Engineer: Which surface of the target does the binder cover?

Analyst: The target is a phosphoesterase from Alphaproteobacteria, and the binder covers a patch of histidine-rich loops bordered by short helices. Every structure and binding verdict here comes from computation, not experiment.

Engineer: The target sequence is MPNVFFTSDTHFGHESIIRLCERPFESVEAMNEALIDNWNAKISKKDIVFHLGDFSMGTDTPPSVFAKRLNGTIHLIEGNHDQKTIRDHADCFASIHQMKTISVERQKIFLCHYPMREWDHAWRGTWHLFGHVHGRLDSQEHSKSLDVGVDSHGYKPLAFEELQAIMAERQNFPQFAAENSIEP

The starting 64-residue minibinder is MLSEDEIEDIVEDIMIIVEIEFGPFASPSDVSPEDLKKIIETYFKEEGLPPSEAEEVERALGLV

The first design is E12S/E19M, in the binder's first helix. Glu12 rests against target Met57 and His81, and Glu19 hydrogen-bonds to target Asn80. Does this compromise recognition?

Analyst: No, predicted recognition improves, making this the baseline. Ser12 adds a hydrogen bond to His81, while Met19 lies against target His132 and Val133. Methionine may suit that partly nonpolar patch, though either substitution could be responsible.

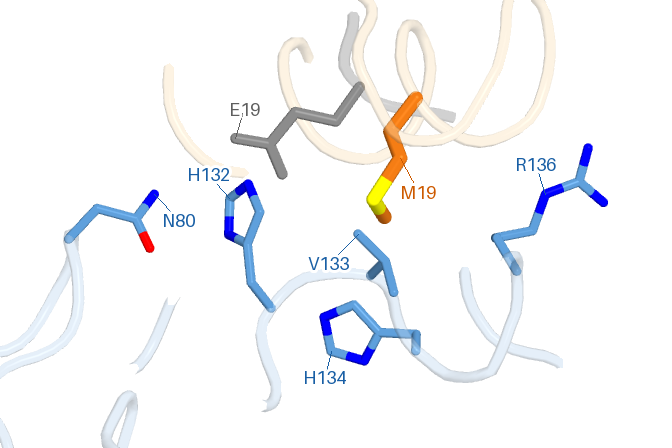
E19M near target Asn80, His132 and Val133, with the old side chain gray, the new one orange and target residues blue. Here and below, any dashes link polar atoms that lie close in one sampled model; the discussion ignores those that don't recur across predictions.

Engineer: Binder Glu8 only grazes target Gln83. In what direction, if any, would E8R move binding?

Analyst: Predicted binding stays about level, so the baseline stands. Arg8 approaches the like charge of target Arg87, apparently at little cost.

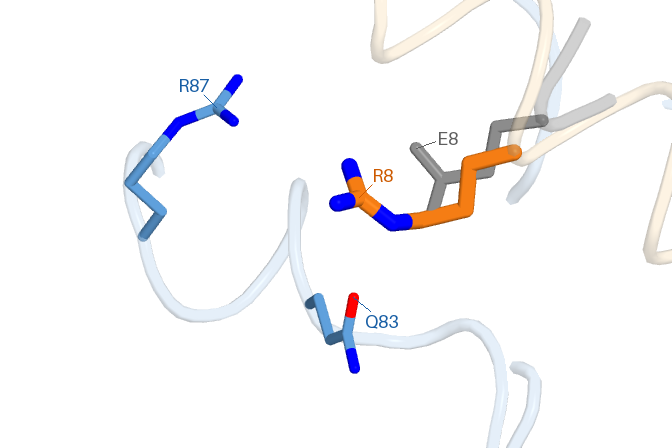
E8R with target Gln83 and Arg87.

Engineer: Binder Ile16 touches target Leu20, and Glu46, in the second helix, forms a salt bridge with target Arg19. Is I16F/E46W less sticky?

Analyst: Yes, it is predicted to be far less sticky. Phe16 also reaches target His11, His14 and His134, while Trp46 merely leans on Arg19. Crowding among the histidines or the lost charge pair could explain it.

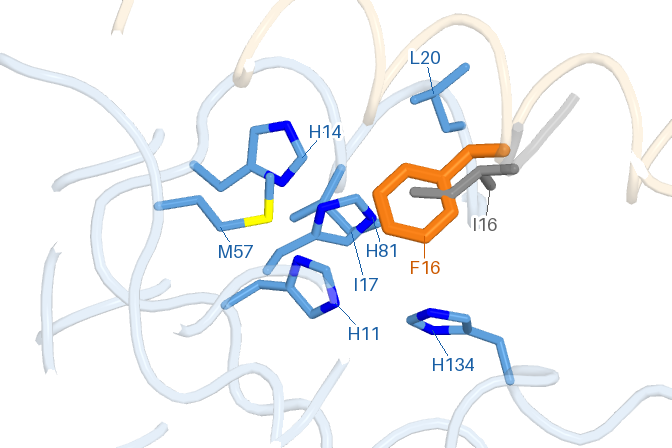
I16F amid target His11, His14, Leu20 and His134.

Engineer: Next is D9Y/P24I/F25L/E46L. Binder Asp9 touches target Met57 and pairs with Lys84, and Glu46 pairs with Arg19. In the binder's loop, Pro24 contacts target Val133, Arg136 and Leu137, and Phe25 contacts Leu137. Should it keep, gain or lose binding?

Analyst: It is expected to lose binding. Tyr9 finds target His14, Ser16 and Gly58, and binder Asp5 picks up Lys84. But Ile24 misses Arg136, Leu25 has no stable partner, and Leu46 hardly reaches Arg19, losses that probably outweigh the gains.

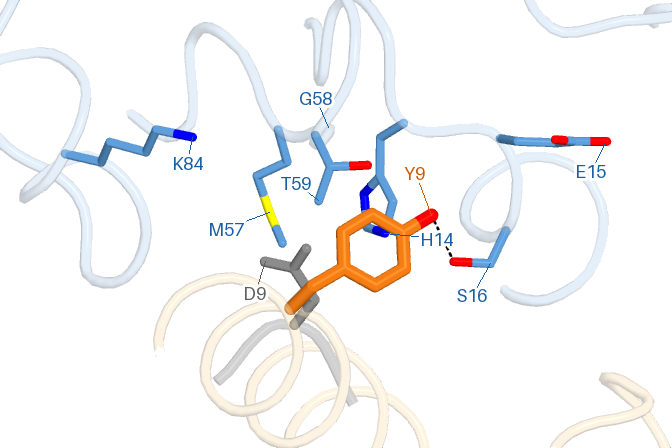
D9Y with target His14, Ser16, Gly58 and Lys84.

Engineer: Binder Asp5 brushes target Lys84 in the baseline. Does D5N strengthen or weaken binding?

Analyst: Neither; predicted binding stays about the same, and Asp5 remains. Asn5 is just as marginal, suggesting the charge contributes little in this setting.

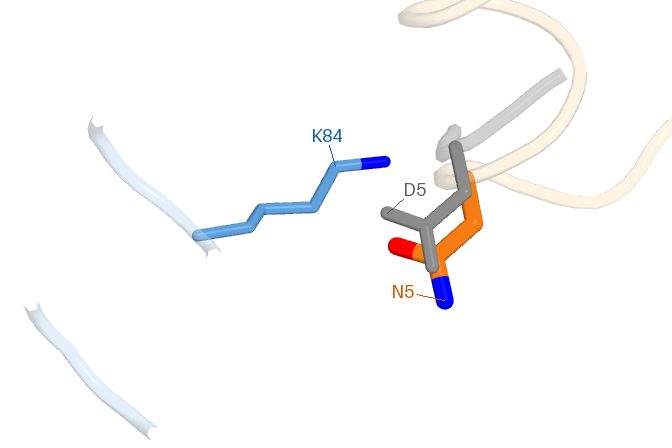
D5N beside target Lys84.

Engineer: Now D9S/S12N/D13L/Y43W. Binder Asp9 contacts target Met57 and Lys84, and Ser12 contacts Met57 and His81. Asp13 hydrogen-bonds to target His14 and Ser16, while Tyr43 skims Ser16 and Arg19. Is recognition compromised?

Analyst: Yes, severely, in the prediction. No reliable bound arrangement emerges, so new contacts cannot be read. Leucine cannot supply Asp13's hydrogen bonds, which is one possible cause.

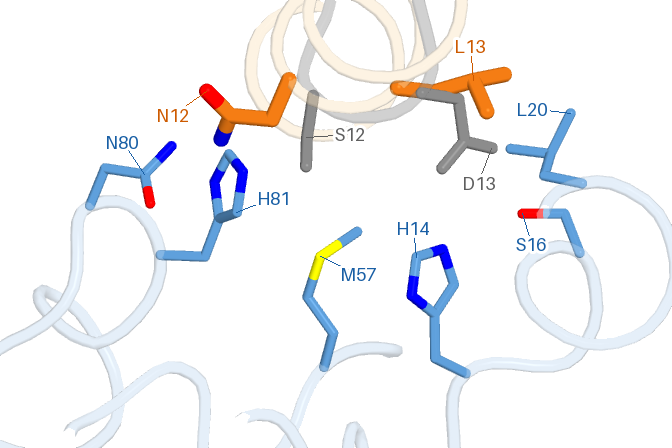
D13L and S12N laid onto the earlier design's pose, near target His14, Ser16, Met57 and His81.

Engineer: D9V alone replaces the binder aspartate that touches target Met57 and pairs with Lys84. Which way does binding move?

Analyst: Upward, by prediction, and this becomes the baseline. Val9 nestles against target Met57 and Gly58, while binder Asp5 takes over the Lys84 salt bridge. A compact nonpolar group plausibly fits here, with the charge pair preserved nearby.

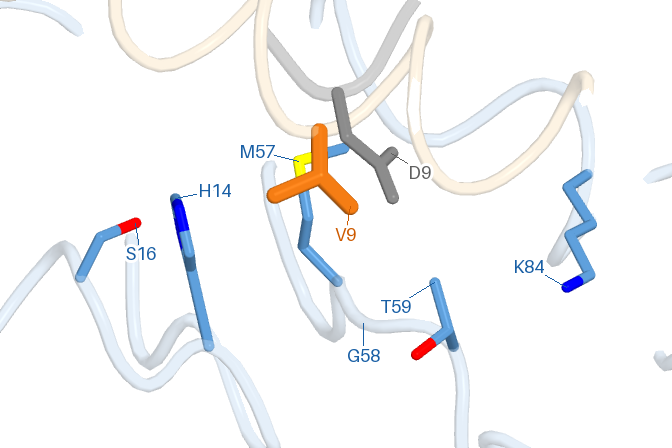
D9V with target Met57, Gly58 and Lys84.

Engineer: In E6Q/M15E/E21K/Y43H, the old binder residues do little. Glu6 grazes target Thr59, Met15 grazes Asn80 and His81, Tyr43 grazes Ser16 and Arg19, and Glu21 has no lasting contact. Does the binder become less sticky?

Analyst: No, it is predicted to be stickier, and all four carry forward. Glu15 hydrogen-bonds to Asn80 and His81, His43 hydrogen-bonds to Arg19, and Gln6 meets Thr59; Lys21 stays unengaged. The new polar contacts may compensate for binder Ser12 losing its His81 bond.

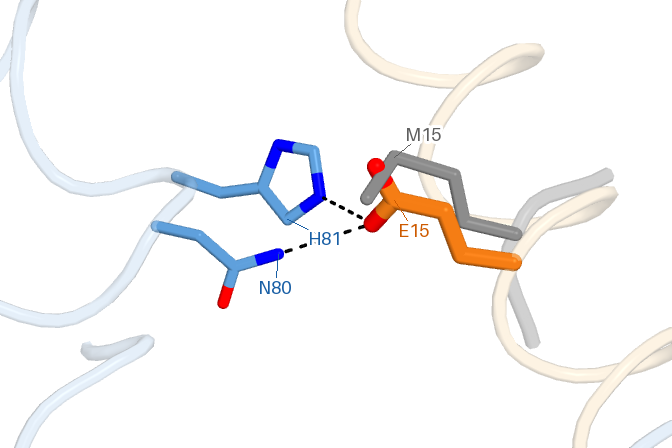
M15E with target Asn80 and His81.

Engineer: Consider E15N/I16L/P24M/E47Y. Binder Glu15 bonds to target Asn80 and His81, and Ile16 touches target Ile17, Leu20 and His134. Pro24 covers target Val133, Arg136 and Leu137, and Glu47 pairs with Arg19. Is binding kept, gained or lost?

Analyst: A large loss is expected. The shorter Asn15 drops both hydrogen bonds, Leu16 retains only Leu20, Met24 misses Arg136, and Tyr47 touches target Ser16 and Arg19 without a salt bridge. These losses may add up.

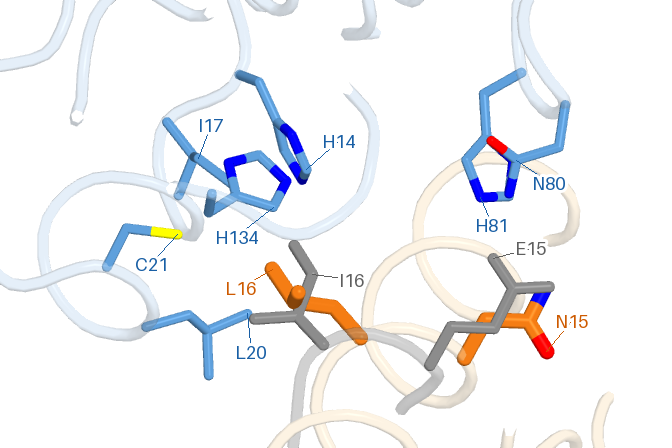
I16L and E15N near target Leu20, Asn80, His81 and His134.

Engineer: Then V9L/S12M/D13V/I17L. Binder Val9 touches target Met57 and Gly58, Ser12 touches Met57 and His81, Asp13 bonds to His14 and Ser16, and binder Ile17 meets target Leu20. Stronger or weaker?

Analyst: Predicted binding is much weaker. Leu9 keeps its partners and Met12 adds target His11 and His14, but Val13 forfeits the hydrogen bonds and Leu17 nearly leaves Leu20. Suspicion again falls on removing Asp13, without isolating it.

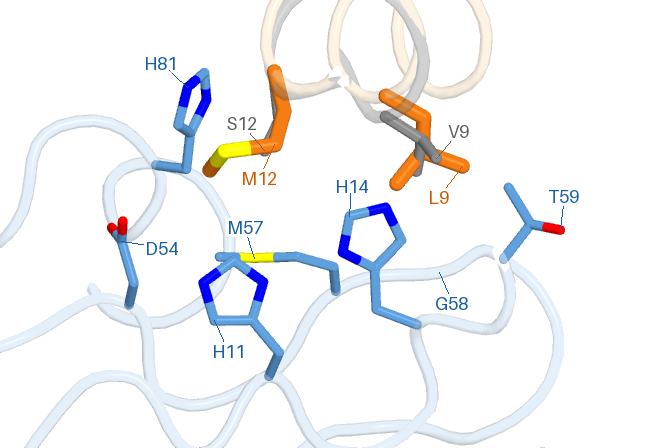
S12M and V9L with target His11, His14, Met57, Gly58 and His81.

Engineer: Binder Ser12 sits against target Met57 and His81. Does S12N alone compromise recognition?

Analyst: No, predicted recognition is essentially unaffected, so Ser12 stays. Asn12 adds a hydrogen bond to His81, perhaps offset by binder Ile16 slipping off target Ile17.

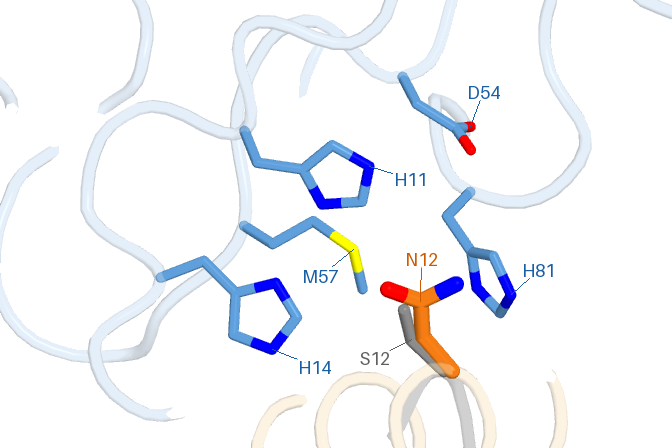
S12N with target Met57 and His81.

Engineer: Binder Met19 contacts target His132 and Val133, Pro24 contacts Val133, Arg136 and Leu137, and Phe25 contacts Leu137. Where does M19W/P24A/F25E take binding?

Analyst: Sharply downward, in the prediction. Trp19 adds target His134, but Ala24 loses Arg136 and Glu25 finds no steady partner. The loop probably needs its nonpolar cover over Leu137, although the bulky tryptophan could also hurt.

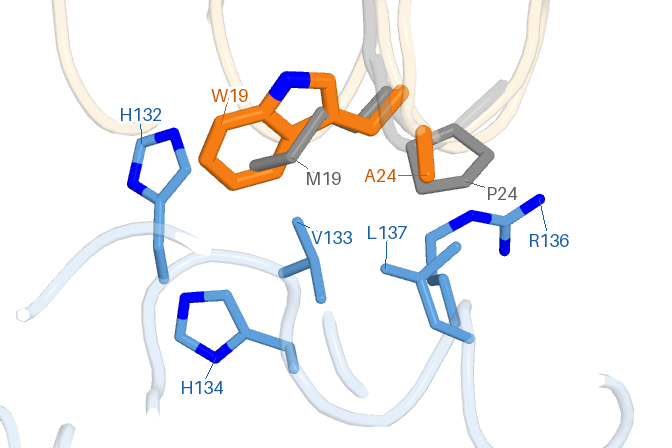
M19W and P24A with target His132, Val133, His134, Arg136 and Leu137.

Engineer: Binder Asp5 pairs with target Lys84, Ser12 touches Met57 and His81, and both His43 and Glu46 engage target Arg19. Is D5W/S12D/H43N/E46N less sticky?

Analyst: Yes, far less, as modelled. Trp5 shifts to target Thr59, Asp12 bonds to His81, and both asparagines still reach Arg19. Two salt bridges vanish, however, as does binder Glu15's bond to target Asn80, plausibly explaining the drop.

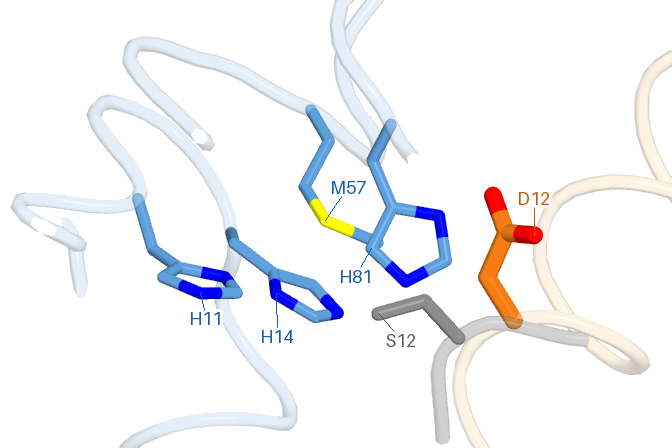
S12D with target Met57 and His81.

Engineer: What about S12L/I16L/M19I/E46D? Binder Ser12 touches target Met57 and His81, and Ile16 touches target Ile17, Leu20 and His134. Met19 touches target His132 and Val133, and Glu46 pairs with Arg19. Keep, gain or lose?

Analyst: It is expected to keep binding about level, leaving the baseline unchanged. Leu12 adds target His11 and His14, Leu16 trades Ile17 for Cys21, and Ile19 trades Val133 for Arg136. Asp46 retains the salt bridge, hinting that charge matters more than length there.

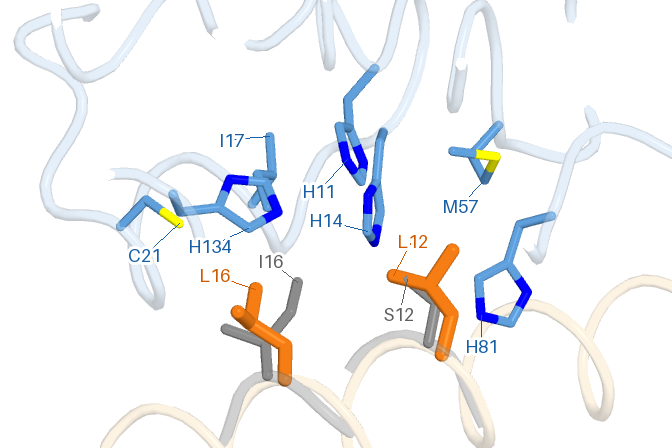
I16L and S12L with target His11, His14, Cys21, His81 and His134.

Engineer: Binder Glu8 and Val11 only brush target His81, Glu8 also skims Met57, and Ser12 rests on both. Does E8N/V11T/S12N strengthen or weaken binding?

Analyst: It is predicted to strengthen it, and all three are kept. Asn8 hydrogen-bonds to His81 through side chain and backbone, Asn12 adds target His14, and Thr11 remains peripheral. Since S12N alone changed little, Asn8 is a plausible contributor, though it is never isolated.

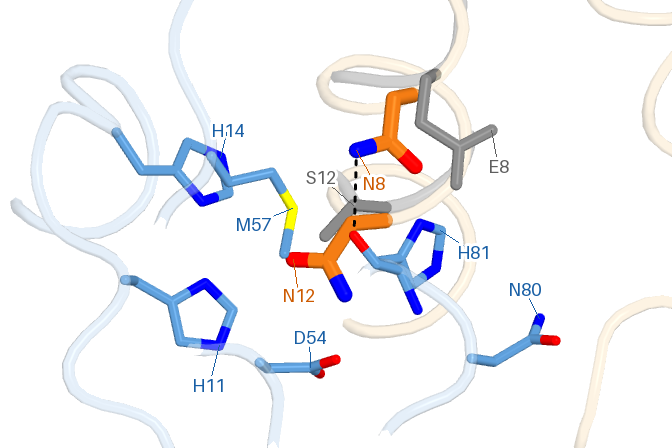
S12N and E8N with target His14, Met57 and His81.

Engineer: Which design is best overall?

Analyst: That last one, with a confidently modelled interface and predicted binding far better than the start: MLSEDQINVITNDIEIIVMIKFGPFASPSDVSPEDLKKIIETHFKEEGLPPSEAEEVERALGLV

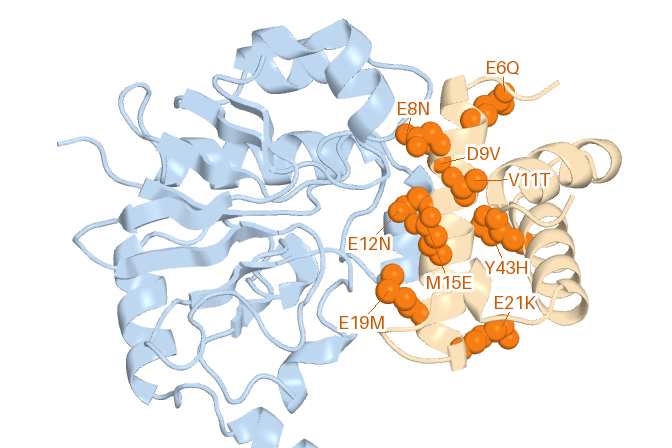
The final complex, with the target pale blue, the binder pale orange and side chains differing from the start as orange spheres.

Engineer: So what does this target want from a binder?

Analyst: The predictions favor a helix with polar side chains facing the histidines: binder Asn8 and Glu15 at target His81, and Asp13 at target His14 and Ser16. Binder position 12 tolerates serine, asparagine or leucine.

They also favor moderately sized nonpolar groups: binder Val9 on target Met57 and Gly58, Ile16 near His134, and Met19 on His132 and Val133, with the loop's Pro24 and Phe25 covering Leu137. Acids secure the edges, binder Asp5 at target Lys84 and Glu46 and Glu47 at target Arg19.

They argue against making Asp13 nonpolar, neutralizing the acids facing Arg19, replacing the loop pair, or putting large aromatics at binder positions 16 and 19, though each caution rests on combined substitutions. Extra contacts alone do not ensure better predicted binding.